Designing a minibinder against a DUF1963 protein

The target is the DUF1963 domain-containing protein from Novosphingobium chloroacetimidivorans.

Target sequence: MAIDWQKLPERGSALPFNGDQVLLAVPNRLASGRTDPDFPYELHLARWDDDEGMWATNETDDETDGILWLAAAAPTFWAEIDLPY

Starting binder: NSPEEAIAELERLLEAAREIVREGARELLKEASPEEVLEIFTERAYVLTSEALTKVLRKVRGNEELRRRLREIMDDAYRRIVAEVKEIIAENQ

The predicted pose of the binder on its target:
């Protein structure tokens, strides 16, 4: 079974979320701006936070000891996740 | 963080984003069309400036006037960086 990646809408479009945790794909960019062909994406589990306008990951930011936040524009794809129960 | 510290941090991060975009655009122009360079680096500028803003916004939660001002600073930097990409393209044509 393949992950059903869906493209995130560009700037300012309504996001397709109700606060559920989703899988995000954030492209790894070379200095040229092209996606790294060997490691094209960094994956994060996150939920959209409407109040902050940012993605709240389940990771810890070492600089702040708080939530690792991702910019709204950072991911390019998302997918629903099935819990193992 | 004080408002002054937050603005200074954002400006420093935006300058770093500007340098990444400028250098990347010059390098890609050696092997790609002006249209491809503009497309890639307009998107890259937006993502990098948005990331800079996010790093600062996480530190100033609850101060909506400051957050609005920080967003305005980011938007202005984004537009200027895109204009610089266009200038780089023009200088190499």
């Amino acid at each position: 079974m393949a992950i059903d990646w869906q493209k995130l809408p560009e700037r300012g479009s309504a996001l397709p979320f109700n606060g559920d945790q989703v899988l995000l794909a954030v492209p790894n960019r070379l200095a040229s701006g092209r996606t790294d062909p060997d490691f094209p994406y960094e994956l994060h589990l996150a939920r959209w936070d409407d109040d902050e306008g940012m993605w709240a990951t389940n990771e810890t930011d070492d600089e702040t000891d708080g939530i690792l936040w991702l910019a709204a524009a950072a991911p390019t794809f998302w997918a629903e996740i099935d819990l193992p129960y | 963080n004080s408002p002054e510290e937050a603005i200074a941090e954002l400006e420093r991060l935006l300058e770093a984003a500007r340098e990444i975009v400028r250098e990347g655009a010059r390098e890609l122009l050696k092997e790609a069309s002006p249209e491809e360079v503009l497309e890639i680096f307009t998107e890259r500028a937006y993502v990098l400036t948005s990331e800079a803003l996010t790093k600062v916004l996480r530190k100033v939660r609850g101060n909506e006037e400051l957050r609005r001002r920080l967003r305005e600073i980011m938007d202005d930097a984004y537009r200027r960086i895109v204009a610089e990409v266009k200038e780089i393209i023009a200088e190499n044509q």

Every structure and binding outcome here is a computed estimate, not a measurement.

Step 1 edits the binder's second helix: E to D at position 51, which grazes target A71 and A74, and K to R at 55, which has no lasting contact. Gain, loss, or no real change in binding?

Prediction: Gain. D51 still grazes both alanines, while R55 forms a salt bridge with target E63. That charge pairing may explain it, though neither edit is tested alone. Both are carried forward.

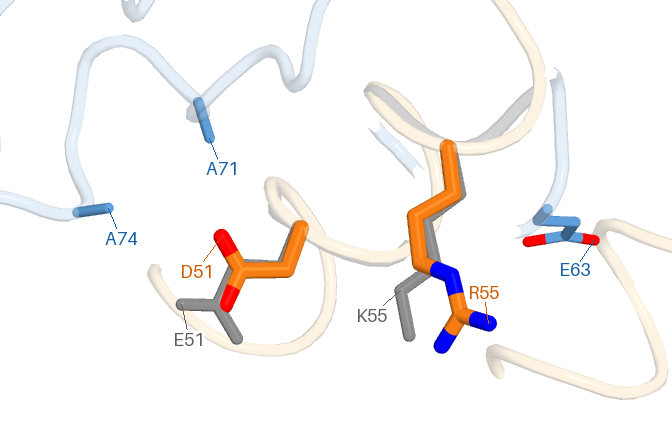
E to D at 51 and K to R at 55 near target E63, A71 and A74, with old side chains gray, new ones orange and target residues blue. Each close-up shows one of several predicted models, with close polar atoms joined by dashes; the text goes by what most predictions agree on, which may be fewer bonds.

Step 2 changes R to I at position 58, where the arginine pairs with target D61 and E63 and rests against W69. What happens to binding?

Prediction: It likely goes up. I58 gives up the salt bridges but meets target M54 and W69, and binder L57 also reaches M54. This hydrophobic patch seems to prefer a nonpolar partner. The edit stays.

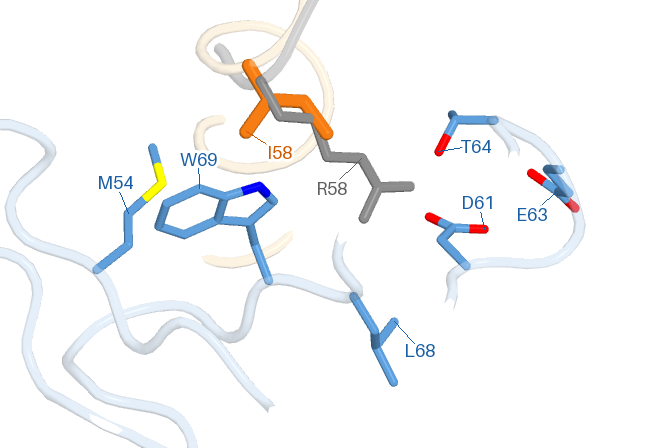
R to I at 58, with target M54, D61, E63 and W69.

Step 3 makes G to I at position 24 (skimming target A31 and S32), E to W at 31 (paired with target R34), D to W at 51 (skimming target A71 and A74) and R to N at 55 (paired with target E63). Does the binder stick better?

Prediction: No, far worse than the best design so far, with no reliable placement on the target. Added bulk and the removal of charged partners could both contribute.

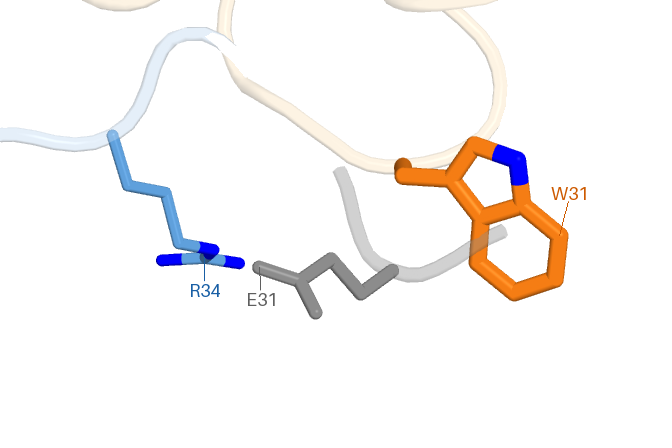
E to W at 31, with target R34.

Step 4 changes F to Y at position 41, which lies against target S32 and G33, and R to K at 61, a loop residue salt-bridged to target E52. Is this variant predicted to bind more strongly?

Prediction: No, much more weakly. Both residues keep their contacts, and Y41 adds a hydrogen bond to the backbone of target S32. The contacts do not explain the drop.

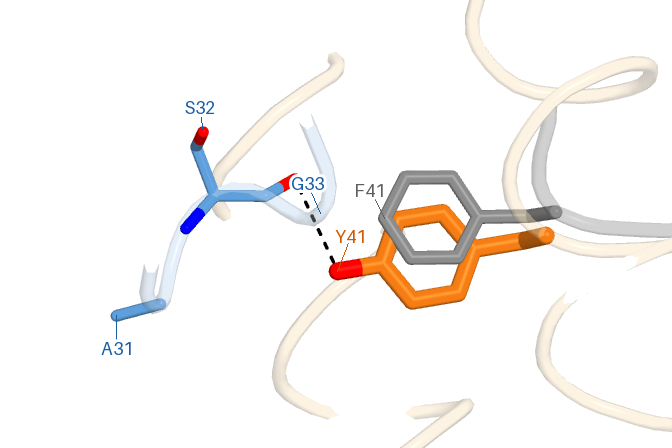
F to Y at 41, with target A31, S32 and G33.

Step 5 changes R to H at position 44, in the second helix alongside target R29. Would you expect this to help the binder engage?

Prediction: No, it should hinder engagement. H44 touches target R29 and also G33, so no partner is lost. Perhaps arginine's long, flexible chain fits here better than a ring.

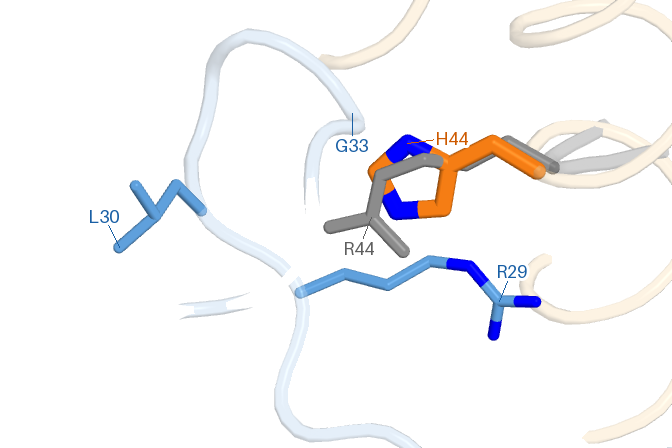
R to H at 44, with target R29, L30 and G33.

Step 6 changes G to L at position 24, where the first helix brushes target A31 and S32. Will the binder engage more strongly?

Prediction: No, much less strongly. L24 meets target A31, but binder F41 loses target S32 and G33, and binder R44 leaves target R29. Despite new hydrogen bonds elsewhere, the side chain probably disrupts a close fit against this loop.

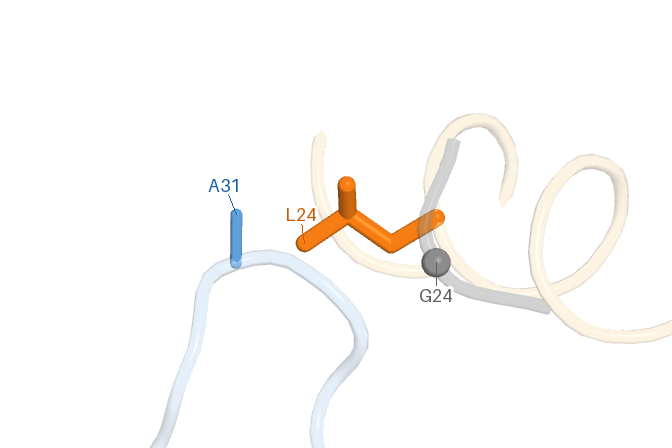
G to L at 24, with target A31.

In step 7, say we engineer A to G at position 32, a binder loop residue at the fringe of target R34. Gain, loss, or no real change?

Prediction: No real change. G32 stays marginally in touch with R34, so the methyl group presumably adds little. The edit is not kept.

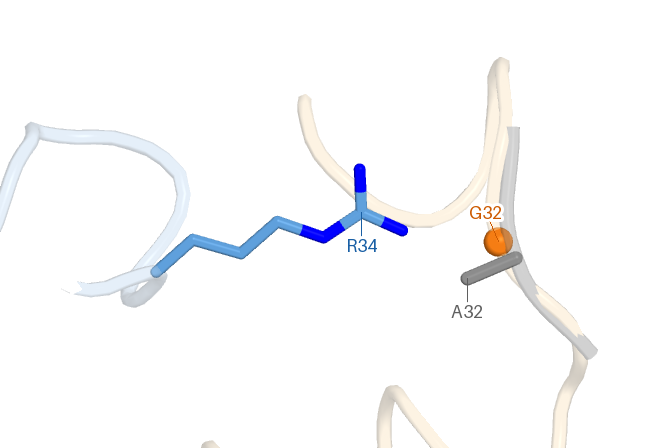
A to G at 32, with target R34.

Step 8 changes E to V at position 31, a salt-bridge partner of target R34. What happens to binding?

Prediction: It likely stays put. V31 has no lasting contact, so the bridge looks dispensable, perhaps because binder E36 also pairs with R34. The best design so far keeps E31.

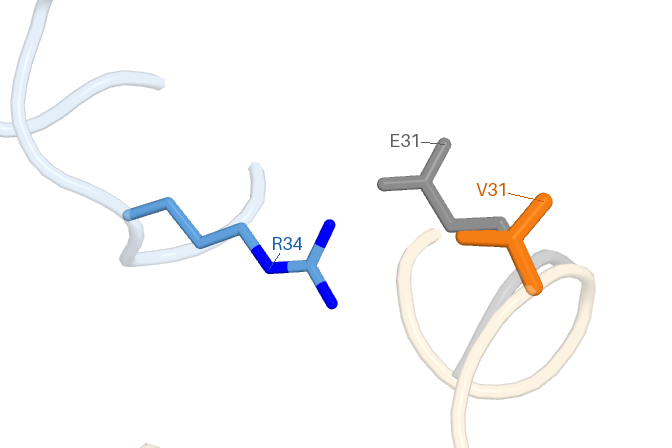
E to V at 31, with target R34.

Step 9 makes I to M at position 40 (against target G33), T to V at 54 (against target M54, W69 and A71), and E to D at both 4 and 64 (neither in steady contact). Does the binder stick better?

Prediction: Yes, binding improves. M40 and V54 keep the same partners. Binder E27 and L28 now reach target S32, while binder F41 loses G33 and R44 sits near the like charge of target R29. Replacing threonine's hydroxyl with a methyl plausibly suits the hydrophobic patch, but no edit can be credited alone. All four are carried forward.

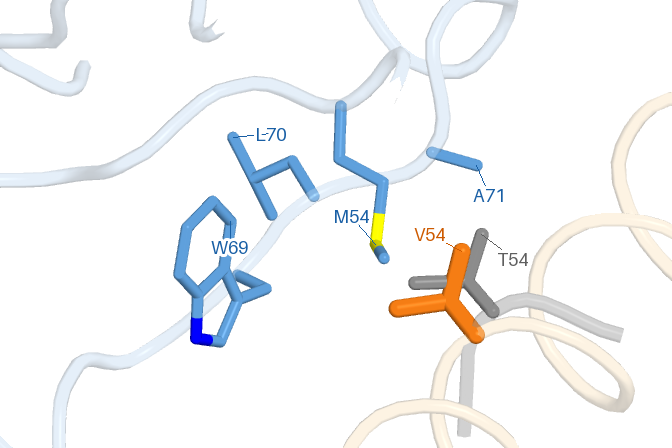
T to V at 54, with target M54, W69 and A71.

Step 10 changes A to V at position 32, at the edge of target R34, and R to L at 44, against target R29. Is stronger binding predicted?

Prediction: No, it appears far weaker. V32 and L44 only graze the target, and binder E27 and L28 lose target S32. Binder E43 gains a salt bridge to R29, but a looser fit along this loop may outweigh it.

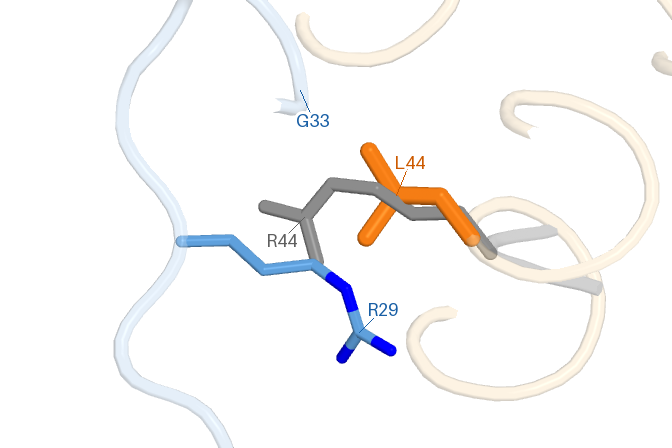
R to L at 44, with target R29 and G33.

Step 11 makes E to Y at position 31 (paired with target R34), Y to F at 46 (against target R11 and A73), D to Y at 51 (skimming target A71 and A74) and Y to K at 78 (hydrogen-bonded to target R11). Would you expect these to help?

Prediction: No, they should hinder engagement severely, and no trustworthy complex emerges. Altering both tyrosines beside R11 may be costly, as may crowding position 51.

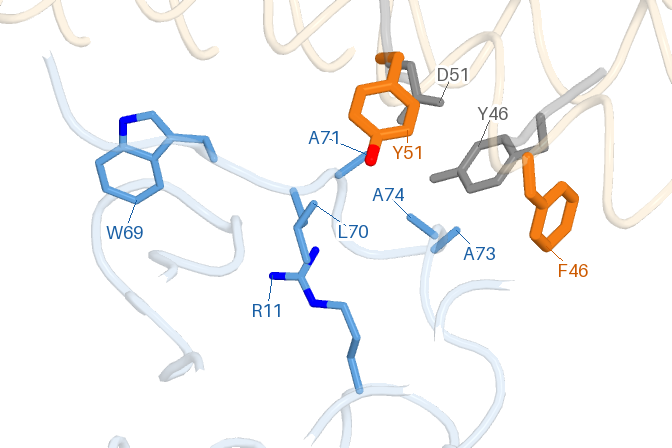
D to Y at 51 and Y to F at 46, with target R11, A71, A73 and A74.

Step 12 makes E to K at position 31 (paired with target R34), R to K at 44 (against target R29), Y to F at 46 (against target R11 and A73) and V to I at 47 (against A73). Will the binder engage more strongly?

Prediction: No, far less strongly, and its position on the target is uncertain. K31 might repel R34, but the conservative swaps could matter too.

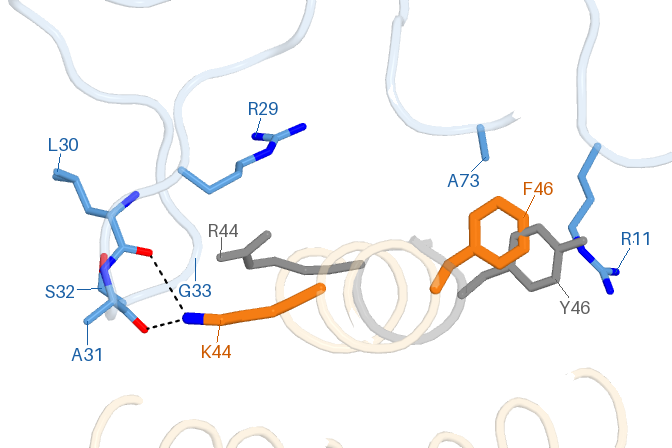
R to K at 44 and Y to F at 46, with target R11, R29 and A73.

In step 13, say we engineer M to I at position 40 (against target G33), T to I at 42 (grazing target R11), Y to W at 46 (against R11 and target A73) and V to S at 47 (against A73). Gain, loss, or no real change?

Prediction: A large loss. I40 and I42 keep their partners, but neither W46 nor S47 holds A73, and binder E27 and L28 leave target S32. Losing nonpolar cover over A73 is a plausible cause.

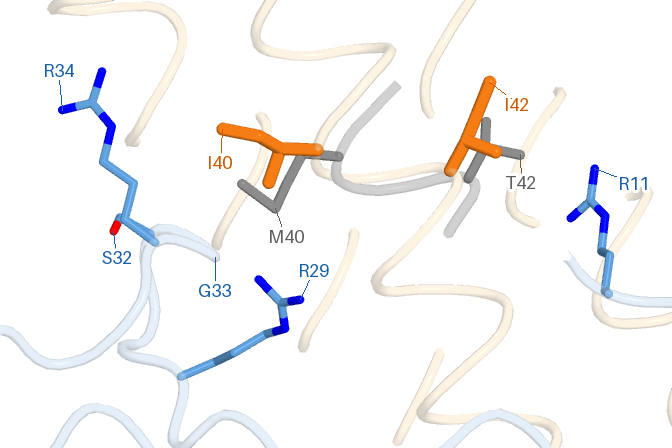
M to I at 40 and T to I at 42, with target R11 and G33.

Step 14 changes G to A at position 24, close to target A31 and S32. What happens to binding?

Prediction: It likely falls sharply. A24 touches S32, while binder E27 and L28 lose it. Together with the leucine result, this suggests that even a methyl group crowds the spot.

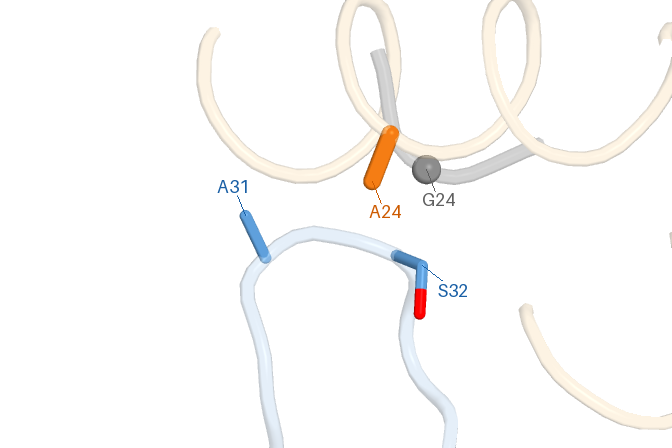
G to A at 24, with target A31 and S32.

Step 15 changes R to D at position 79, a third-helix residue with no regular target contact. Does the binder stick better?

Prediction: No, binding stays roughly where it was. D79 also makes no contact, which probably makes the charge reversal harmless. It is not kept.

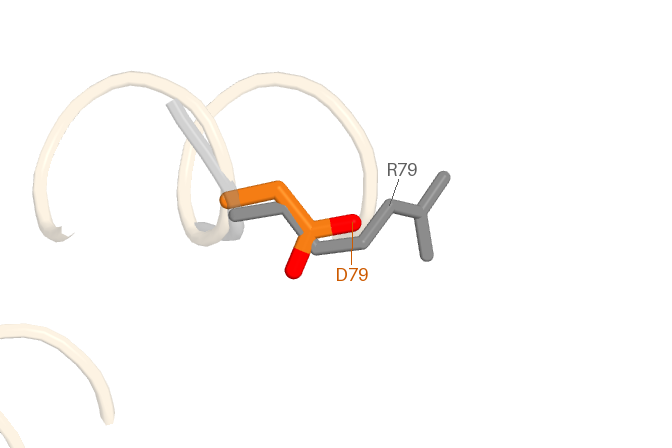
R to D at 79, with no target residue near enough to draw.

Step 16 makes E to L at position 43 (no steady contact), R to Y at 44 (against target R29), Y to P at 46 (against target R11 and A73) and S to G at 50 (brushing target A71). Is stronger binding predicted?

Prediction: No, it appears much weaker. Y44 meets target R29 and G33, but P46 loses A73. New contacts form elsewhere, while the bridges from binder E36 to target R34 and binder R55 to target E63 break. Proline and glycine may destabilize the second helix.

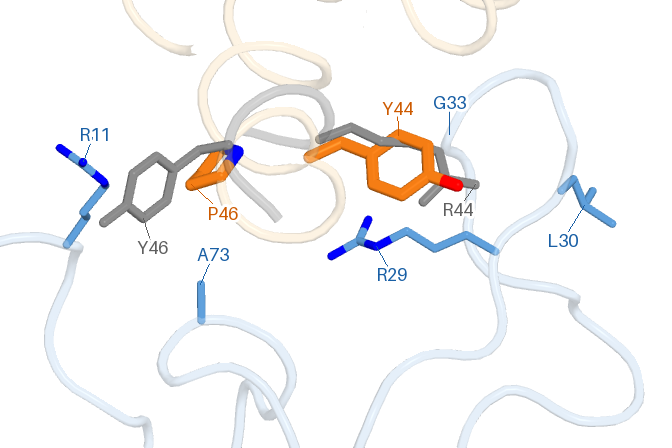
R to Y at 44 and Y to P at 46, with target R11, R29, G33 and A73.

Step 17 changes V to A at position 37, which has no lasting contact, and R to H at 44, against target R29. Would you expect this to help?

Prediction: No, it should hinder engagement. A37 makes no contact, and H44 still touches R29 without the like-charge clash, but binder E27 loses target S32. As in step 5, histidine seems a poorer fit.

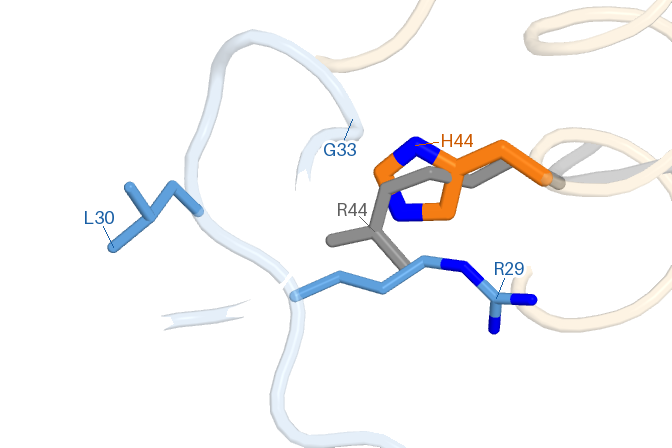
R to H at 44, with target R29, L30 and G33.

The overall best is the step 9 design, which includes the edits from steps 1 and 2. It has a confidently modelled interface and is predicted to bind far better than the start.

Final binder: NSPDEAIAELERLLEAAREIVREGARELLKEASPEEVLEMFTERAYVLTSDALVRVLIKVRGNDELRRRLREIMDDAYRRIVAEVKEIIAENQ

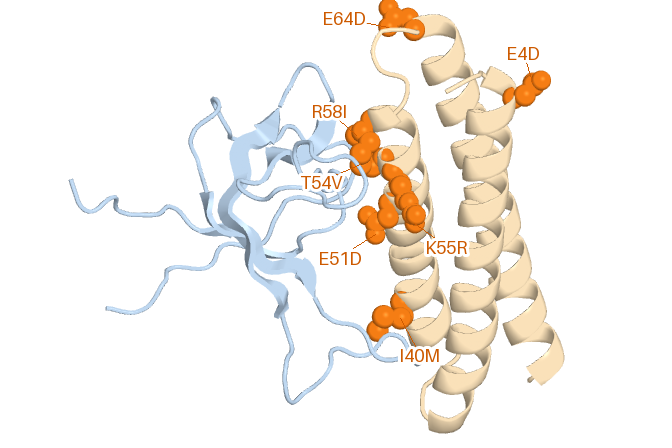
The final complex, with the target pale blue, the binder pale orange and side chains changed from the start as orange spheres.

The predictions favor a second helix that covers target M54 and W69 with nonpolar side chains: binder V54, L57 and especially I58, whose benefit is shown alone. Nearby, positive binder residues meet target acids, with R55 and K59 at E63, and R61 and R67 at E52. Binder Y46 and V47 cover target A73, while Y46 and Y78 engage target R11. These three look worth keeping, though they are only changed in groups.

Along the target loop from R29 to R34, the predictions favor glycine at binder position 24 and arginine at 44, with E27, L28, M40 and F41 lying close against the loop. Binder E31 and E36 pair with target R34, although E31 appears replaceable by valine. Avoid a side chain at 24 or histidine at 44, and be wary of aromatic bulk at 51 or helix breakers in the second helix.